Editing a nanobody against a sugar transporter subunit

The starting design is a nanobody that sits against a patch of helix, strand and loop on PTS sugar transporter subunit IIB from Intestinibaculum porci. All structures and outcomes here are computed, with nothing measured.

Target: MIKIMLCCGAGMSSSLLVTKMQQAASDMNEDVEIWANPISEVVEHPEVDVILLGPQIQYAQKSTQKIVGKDIPVINIDFRSYGRMDGASVLKAALKAYRTIHE

Starting design: QVQLQESGGGLVQAGDSLRLSCTTSGSDIADYEMGWFRQAPGEEREFGASIDSDGDTYYADSVKGRFTISRDNAKNTVYLQMNSLKAEDTAVYYCAAQEEENEDPPYLTSYWGQGTQVTVSS

Backbone model:
Amino acid sequence: MIKIMLCCGAGMSSSLLVTKMQQAASDMNEDVEIWANPISEVVEHPEVDVILLGPQIQYAQKSTQKIVGKDIPVINIDFRSYGRMDGASVLKAALKAYRTIHE
Amino acid sequence: QVQLQESGGGLVQAGDSLRLSCTTSGSDIADYEMGWFRQAPGEEREFGASIDSDGDTYYADSVKGRFTISRDNAKNTVYLQMNSLKAEDTAVYYCAAQEEENEDPPYLTSYWGQGTQVTVSS
């Protein structure tokens, strides 16, 4: 089971995007756990396999990548997928990033 | 390496129109996804609109039908035409660009302008 954490802002609420990603995972028959947390809590979740950054906090990509290490990809969500709430495209990007590193 | 500069902000009245411009330097924008985000005081920066390299556009529900994003690749410029402005449109507006780095794994790099203030008085 691949564990994916979404960070979009201070303590919010990408609940719609998470829901869309969960629906896409079910449709694609992917074994994932998806949730959202503030980026400040990233060190409290050492179990995470992929971190996704919403456009609002992408300035933190490099620092977050240093904190979590090379085995946990920290990737920026593209503007189009975020603006459309395209959970399938976001999920595919997360899975691709994970599988490229671990396969 | 990509630098973005917004212009066109100012003080306007509700119902007015305003056009923002974002000029890029350091690279050709033809392959970039471009976007406009905004941040009201005390709020998080929010997505407004984006336009991909093929010219396809996407809008937040709060601005759909009132705002139009466009690009002029020959001028390295992206525009935001804002019509029927409301007081809640008051914010700092940020231009942004994304490119895919050709790495393993591939990832997106995002660039941001310094922002331009738009104030809509009622």

Numbering is sequential along each chain, not an antibody scheme, and residues are the binder's unless marked as the target's. Glu33, Phe37, Ala96 and Gln98 surround target Phe79, while Asp52 forms a salt bridge with target Arg80. In CDR3, the backbone of Leu108 hydrogen-bonds to target Asn76, and Ser110 to target Gln58. Each round edits the working design, the best so far, and is compared with it.

Round 1. If we make p.Gly35Phe + p.Tyr58Asp + p.Asp104Ser + p.Ser110Ile, do we lose affinity?

Prediction: yes, it falls sharply, and the edits are dropped. No reliable pose emerges, so explanations are inferences. Isoleucine lacks the hydroxyl that Ser110 offers target Gln58, and phenylalanine may crowd target Phe79, which Gly35 only grazes.

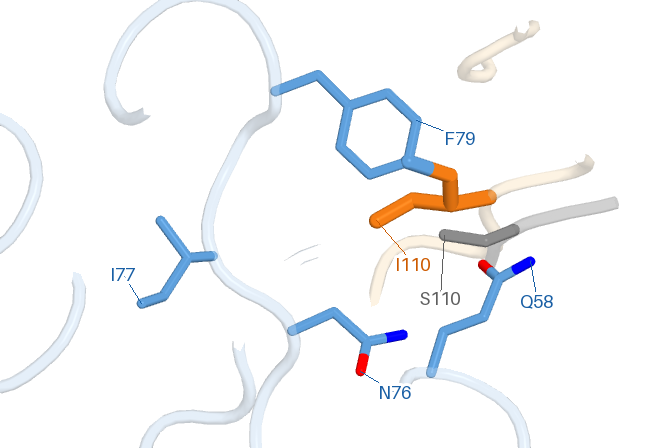
p.Ser110Ile near target Gln58 and Phe79, with old side chains gray, new ones orange and target residues blue in all close-ups. The close-ups each come from a single predicted structure, whose polar contacts are dashed; a bond that most other predictions lack is treated as absent in the text.

Round 2. Does p.Glu33Leu + p.Gly35Ser + p.Ser110Arg improve recognition of the target?

Prediction: no, recognition worsens greatly, and the working design stands. The complex cannot be modelled with confidence. Leucine cannot reproduce Glu33's hydrogen bond to the backbone of target Arg80, and arginine may be too long to replace Ser110 beside target Gln58.

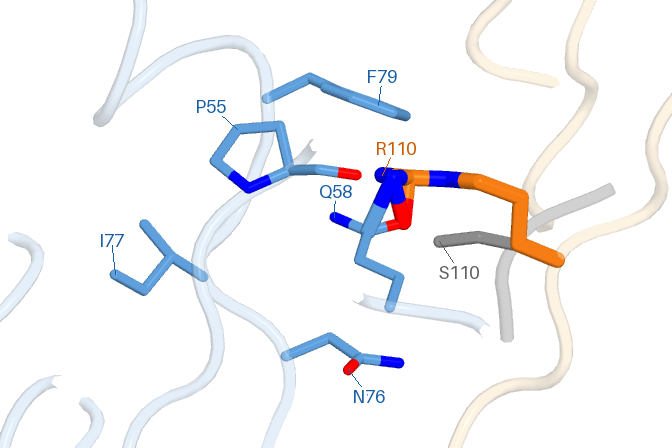
p.Ser110Arg beside target Pro55, Gln58 and Phe79.

Round 3. Is p.Glu99Arg + p.Tyr107Asn + p.Leu108Val + p.Ser110Thr expected to enhance or reduce affinity?

Prediction: enhance it, and all four edits carry forward. Tyr107 has no lasting contact, whereas Asn107 hydrogen-bonds to the backbone of target Val74 and Asn76 and packs against target Ile75. A small amide suits such exposed strand backbone. Val108 keeps the backbone bond to target Asn76, and Thr110 keeps the bond to target Gln58 while adding contact with target Phe79. Position 99 stays out of the interface. No single edit can claim the gain.

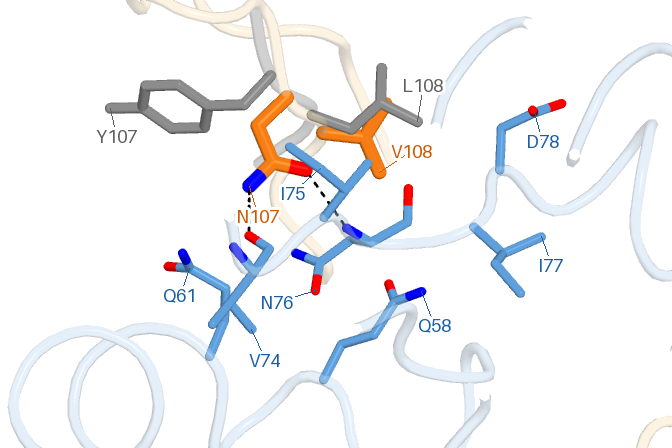
p.Leu108Val + p.Tyr107Asn along target Val74, Ile75 and Asn76.

Round 4. What is the expected binding outcome of p.Ser50Lys + p.Asp52Gln + p.Tyr58Leu?

Prediction: probably much weaker binding, so nothing is kept. The variant's placement is uncertain. Adding lysine and removing aspartate makes CDR2 more positive, which may be unwelcome near target Arg80 and Arg84. The Tyr58 ring, resting on target Gly83 and Arg84, goes too.

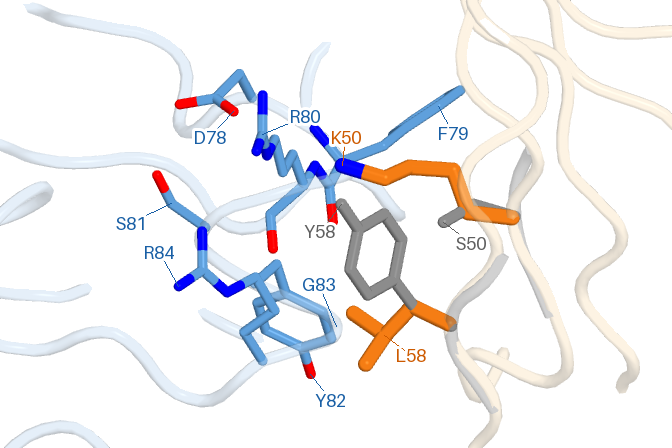
p.Tyr58Leu + p.Ser50Lys, overlaid on the earlier pose, near target Phe79, Arg80 and Arg84.

Round 5. Verdict on p.Ala96Met + p.Ala97Leu + p.Glu103Ser?

Prediction: beneficial, and this becomes the working design. Like the alanine before it, Met96 lies against target Phe79, and its longer, flexible side chain may fit the ring more fully. Neither Leu97 nor Ser103 holds a steady contact. Elsewhere, Pro105 gains target Ile75 and Val108 loses target Asp78. Methionine is a plausible contributor, but is not tested alone.

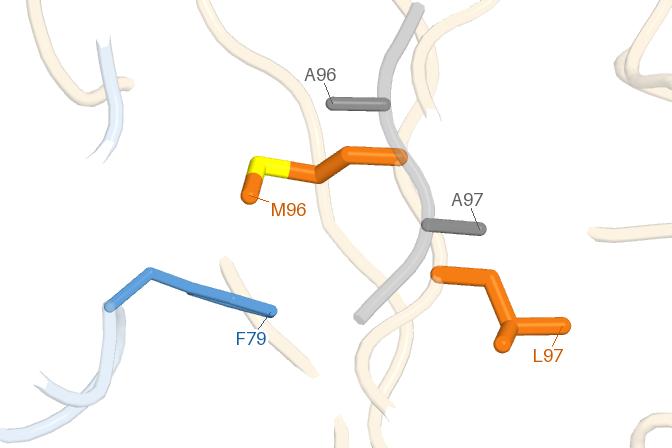
p.Ala96Met + p.Ala97Leu beside target Phe79.

Round 6. Would p.Glu33Trp + p.Gln98Val + p.Thr110Met tighten or loosen the grip on the target?

Prediction: loosen it considerably, and the edits are discarded. No convincing complex forms in the model. Gln98 hydrogen-bonds to target Asp78 and the backbone of target Phe79, and Thr110 to target Gln58. Hydrophobic replacements probably leave those partners unsatisfied.

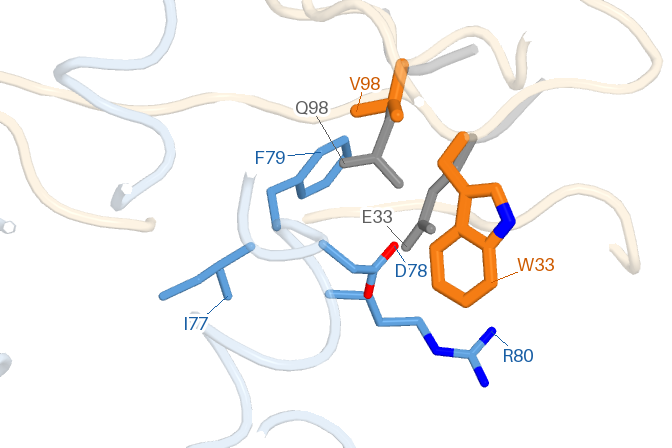
p.Glu33Trp + p.Gln98Val, overlaid on the earlier pose, by target Asp78, Phe79 and Arg80.

Round 7. If we make p.Pro105Gly + p.Asn107Leu + p.Thr110Asn, do we lose affinity?

Prediction: yes, heavily, so the working design stays. The pose is unresolved. Glycine removes the proline ring nestled among target Ile75, Ala97, Thr100 and Ile101, and leucine lacks the amide with which Asn107 binds the target strand. Either could matter.

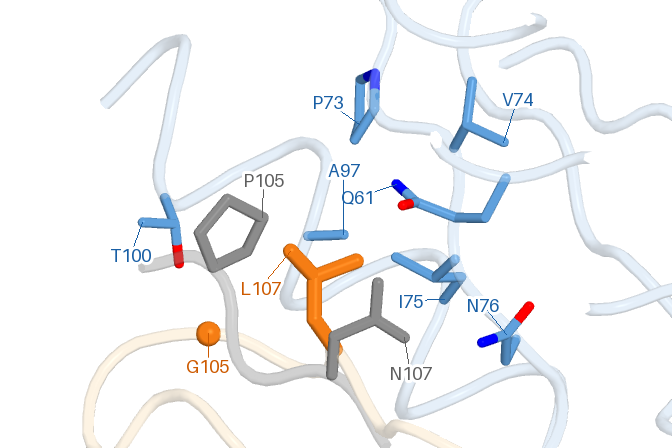
p.Asn107Leu + p.Pro105Gly near target Val74, Ile75, Asn76 and Thr100.

Round 8. Does p.Glu33Asp + p.Tyr58Arg + p.Pro105Leu improve recognition of the target?

Prediction: no, it is far poorer, and none is retained. Asp33 gains a salt bridge with target Arg80, and Leu105 touches the same residues as proline. However, Arg58 puts a positive charge beside target Arg84, where tyrosine packed comfortably, and Thr110 loses its backbone bond to target Gln58. Repulsion may contribute, and a new salt bridge does not guarantee a better design.

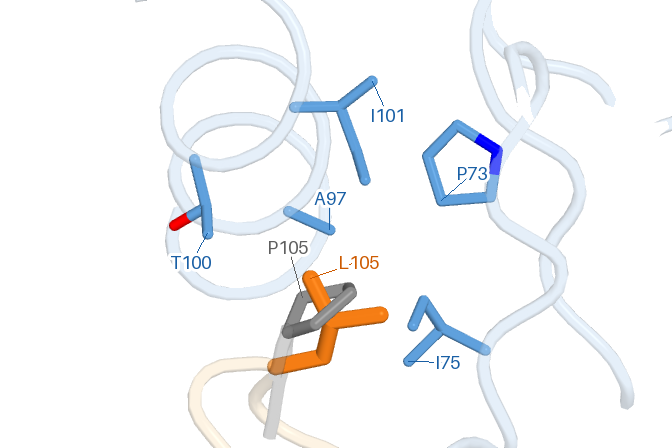
p.Pro105Leu among target Ile75, Ala97, Thr100 and Ile101.

Round 9. Is p.Glu33Asp + p.Gln98Ala + p.Val108Leu expected to enhance or reduce affinity?

Prediction: reduce it greatly, and the set is dropped. There is no trustworthy pose to inspect. Leu108 already works in the starting design, so suspicion falls more on alanine, which cannot supply Gln98's hydrogen bonds to target Asp78 and Phe79.

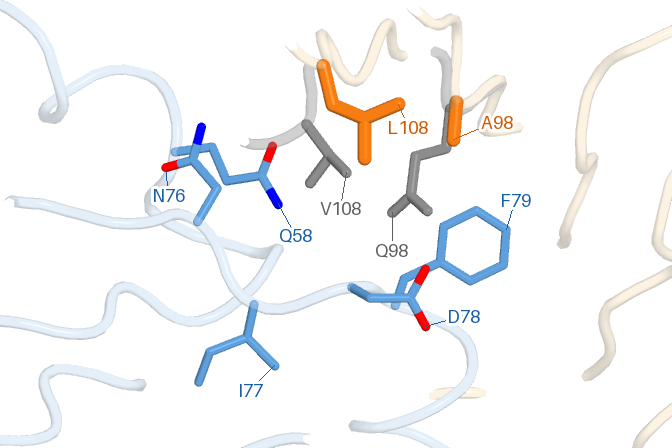
p.Val108Leu + p.Gln98Ala, overlaid on the earlier pose, near target Asn76, Asp78 and Phe79.

Round 10. What is the expected binding outcome of p.Gly35Ser + p.Pro105Ile + p.Thr110Ser?

Prediction: probably greatly diminished binding, and the edits are left behind. The model finds no dependable placement. Serine at 110 has bonded to target Gln58 before, so likelier causes are a new side chain at 35, close to target Phe79, or a loop altered by losing proline.

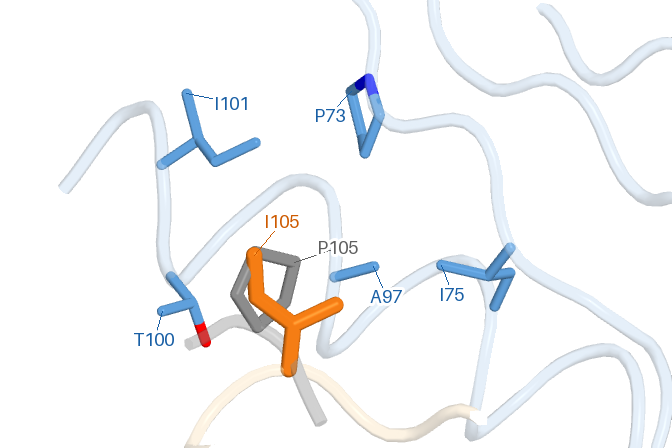
p.Pro105Ile facing target Ile75, Ala97 and Thr100.

Round 11. Verdict on p.Glu33Trp + p.Asp52Trp + p.Met96Glu + p.Asn107His?

Prediction: strongly detrimental, and not adopted. The binding mode is unclear. The tryptophans remove two acids near target Arg80, including Asp52's salt bridge, while glutamate puts a charge where Met96 meets target Phe79. Histidine may not match Asn107's bonding geometry.

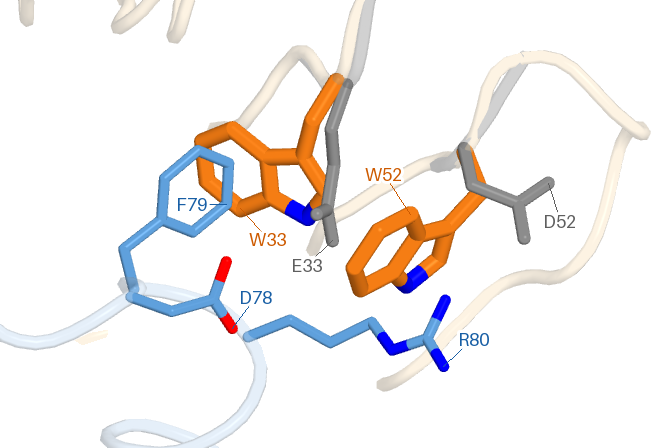
p.Glu33Trp + p.Asp52Trp, overlaid on the earlier pose, around target Phe79 and Arg80.

Round 12. Would p.Ser50Met + p.Tyr58Phe + p.Gln98Glu tighten or loosen the grip?

Prediction: loosen it markedly, so the working design holds. No firm pose results. Glutamate has glutamine's shape, but trades a hydrogen-bond donor for a negative charge beside target Asp78. Methionine may also overfill the space Ser50 occupies against target Phe79.

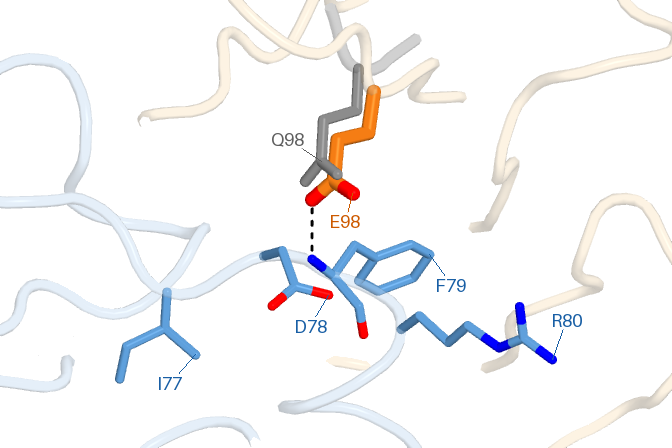
p.Gln98Glu next to target Asp78 and Phe79.

Round 13. If we make p.Asp52Ser + p.Gln98Glu + p.Pro106Asp, do we lose affinity?

Prediction: yes, by a wide margin, and we keep none of them. The pose is again doubtful. Aspartate at 106 could in principle pair with target Lys96, which the proline touches, but the variant gives up Asp52's salt bridge to target Arg80 and again sets an acid beside target Asp78.

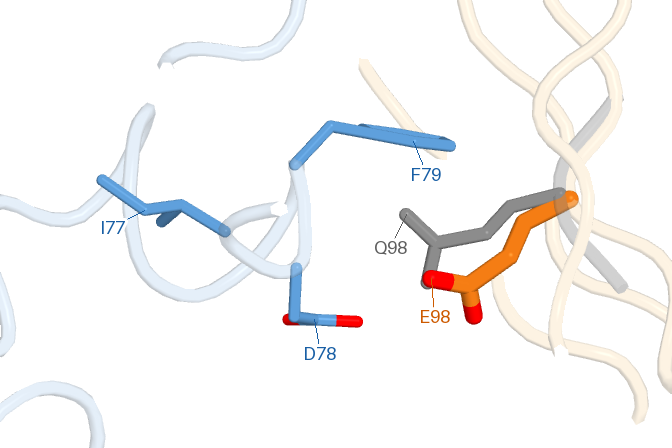
p.Gln98Glu, overlaid on the earlier pose, with target Ile77, Asp78 and Phe79.

Round 14. Does p.Tyr58Val + p.Met96Trp + p.Gln98Arg improve recognition of the target?

Prediction: no, it worsens severely, and the variant is set aside. No credible complex appears. Arginine's charge should complement target Asp78, but it and tryptophan may be too bulky around target Phe79. Valine also offers target Arg84 less surface than Tyr58.

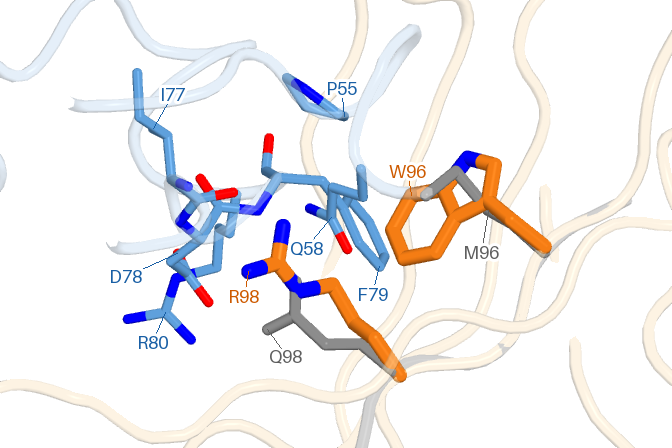
p.Gln98Arg + p.Met96Trp, overlaid on the earlier pose, around target Asp78 and Phe79.

Round 15. Is p.Thr57Pro + p.Asn102Pro + p.Pro106Gly expected to enhance or reduce affinity?

Prediction: enhance it, and all three join the working design. The new residues contribute little directly: Pro57 brushes target Arg80, Pro102 has no steady contact, and Gly106 only skims target Lys96, where proline packed, and its neighbours. Yet Ser50 and the backbone of Asp56 gain hydrogen bonds to target Arg80, while Pro105 loses target Ile75, Ala97 and Ile101. Proline restricts a backbone and glycine frees it, so the gain may come from reshaped loops.

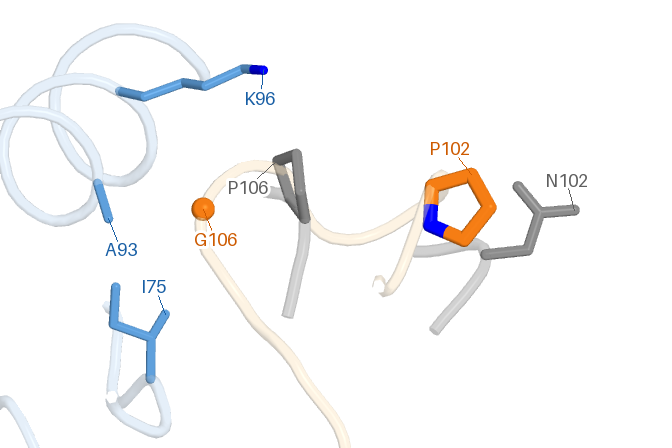
p.Pro106Gly + p.Asn102Pro with target Ile75, Ala93 and Lys96.

Round 16. What is the expected binding outcome of p.Glu33Ile + p.Ser50Lys + p.Tyr58Phe + p.Val108Thr?

Prediction: probably far weaker binding, and the edits go no further. The model cannot settle on a pose. Glu33 now forms a salt bridge with target Arg80, and Ser50 a hydrogen bond. Isoleucine removes the first, and lysine replaces the second with a potentially repulsive charge.

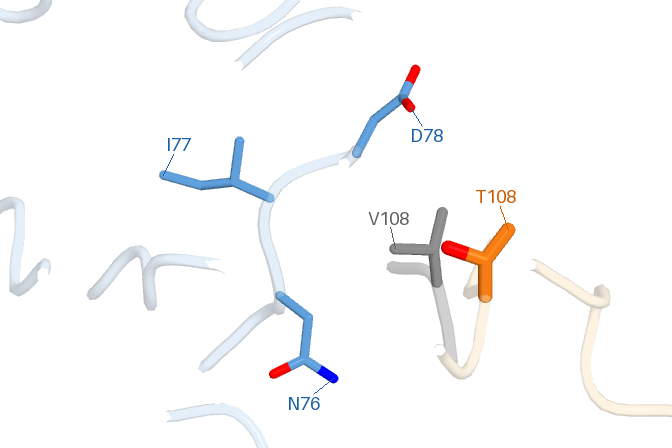
p.Val108Thr, overlaid on the earlier pose, beside target Asn76 and Asp78.

Round 17. Verdict on p.Gly35Glu + p.Asp56Ile + p.Asn107Ile?

Prediction: very detrimental, so the working design remains. The arrangement is too uncertain to read. Isoleucine cannot make Asn107's side-chain bonds to target Asn76, and glutamate brings bulk and charge toward target Phe79. Asp56 binds target Arg80 through its backbone, so that edit is harder to interpret.

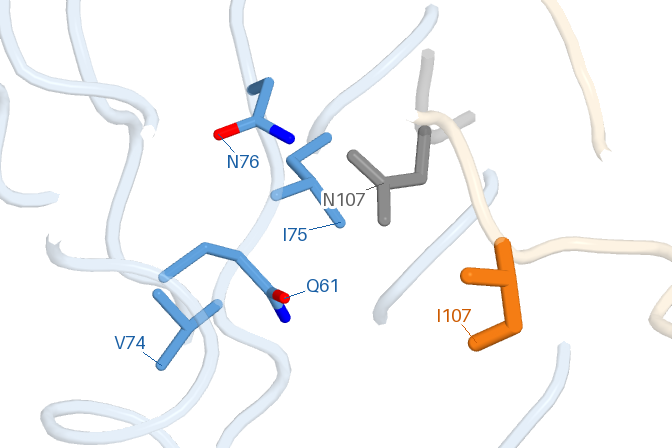
p.Asn107Ile, overlaid on the earlier pose, against target Ile75 and Asn76.

Round 18. Would p.Glu33Asp + p.Tyr58Phe + p.Thr109Arg + p.Thr110His tighten or loosen the grip?

Prediction: neither, likely, so the working design is unchanged. Asp33 loses the salt bridge to target Arg80 and sits near the like charge of target Asp78. His110 gives up threonine's contact with target Phe79, but packs against target Pro55 and Gln58 and bonds to the backbone of target Ile77. Phe58 still rests on target Arg84, suggesting the hydroxyl is dispensable, and position 109 remains peripheral. Gains and losses may cancel.

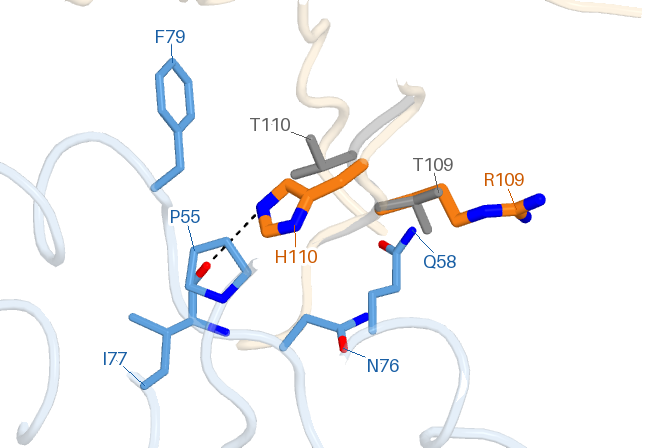
p.Thr110His + p.Thr109Arg near target Pro55, Gln58 and Ile77.

Round 19. If we make p.Ile51Leu + p.Asp56Gly + p.Pro105Glu + p.Gly106Ser, do we lose affinity?

Prediction: yes, a great deal, and the edits are not kept. Glu105 forms a salt bridge with target Lys96 but loses proline's contact with target Thr100, and Ser106 packs more closely than glycine. Meanwhile, the hydrogen bonds from positions 50 and 56 to target Arg80 vanish, and Glu33 leaves target Phe79. These central losses may outweigh the gains, even with Asp52's salt bridge to target Arg80 restored.

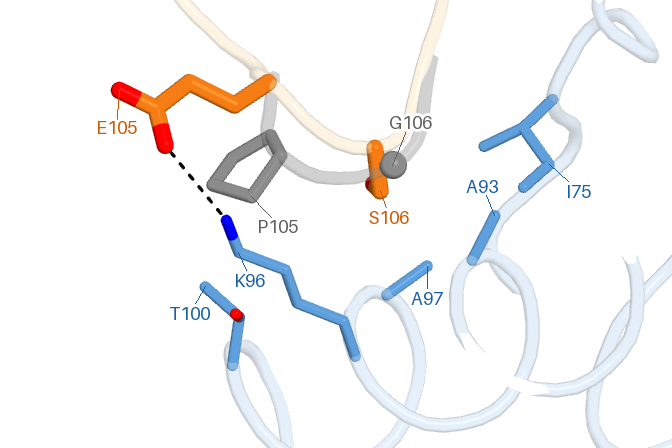
p.Gly106Ser + p.Pro105Glu by target Ala93, Lys96 and Thr100.

The best design combines the edits of rounds 3, 5 and 15. It is predicted to bind far better than the start, with a confidently modelled interface.

Final design: QVQLQESGGGLVQAGDSLRLSCTTSGSDIADYEMGWFRQAPGEEREFGASIDSDGDPYYADSVKGRFTISRDNAKNTVYLQMNSLKAEDTAVYYCMLQREEPSDPGNVTTYWGQGTQVTVSS

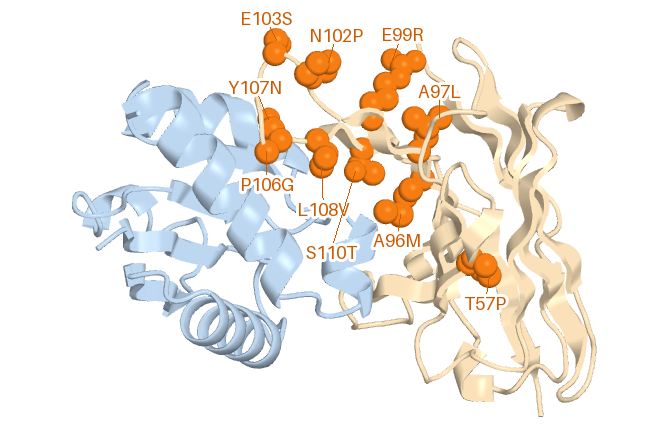
The whole final complex, with the target pale blue, the binder pale orange and side chains that differ from the start as orange spheres.

What does this target want? With the caution that edits always come in groups, the predictions favor enclosing target Phe79 with aromatic Phe37 and flexible, nonpolar Met96, while a neutral amide at 98 bonds to target Asp78 and the adjoining backbone. Target Arg80 is best served by an acid at 33, a small hydroxyl at 50 and the backbone at 56, and target Arg84 by an aromatic ring at 58. Along the target strand, they favor asparagine at 107 and a backbone bond from 108. Threonine or histidine suits 110, beside target Gln58, and Trp112 covers target Pro55.

The predictions argue against positive charge at 50 or 58, near the target's arginines, and against crowding target Phe79. Every variant that replaces Gly35, Ser50, Asp52, Gln98, Pro105 or Asn107 fares far worse in the models, so these are best left in place.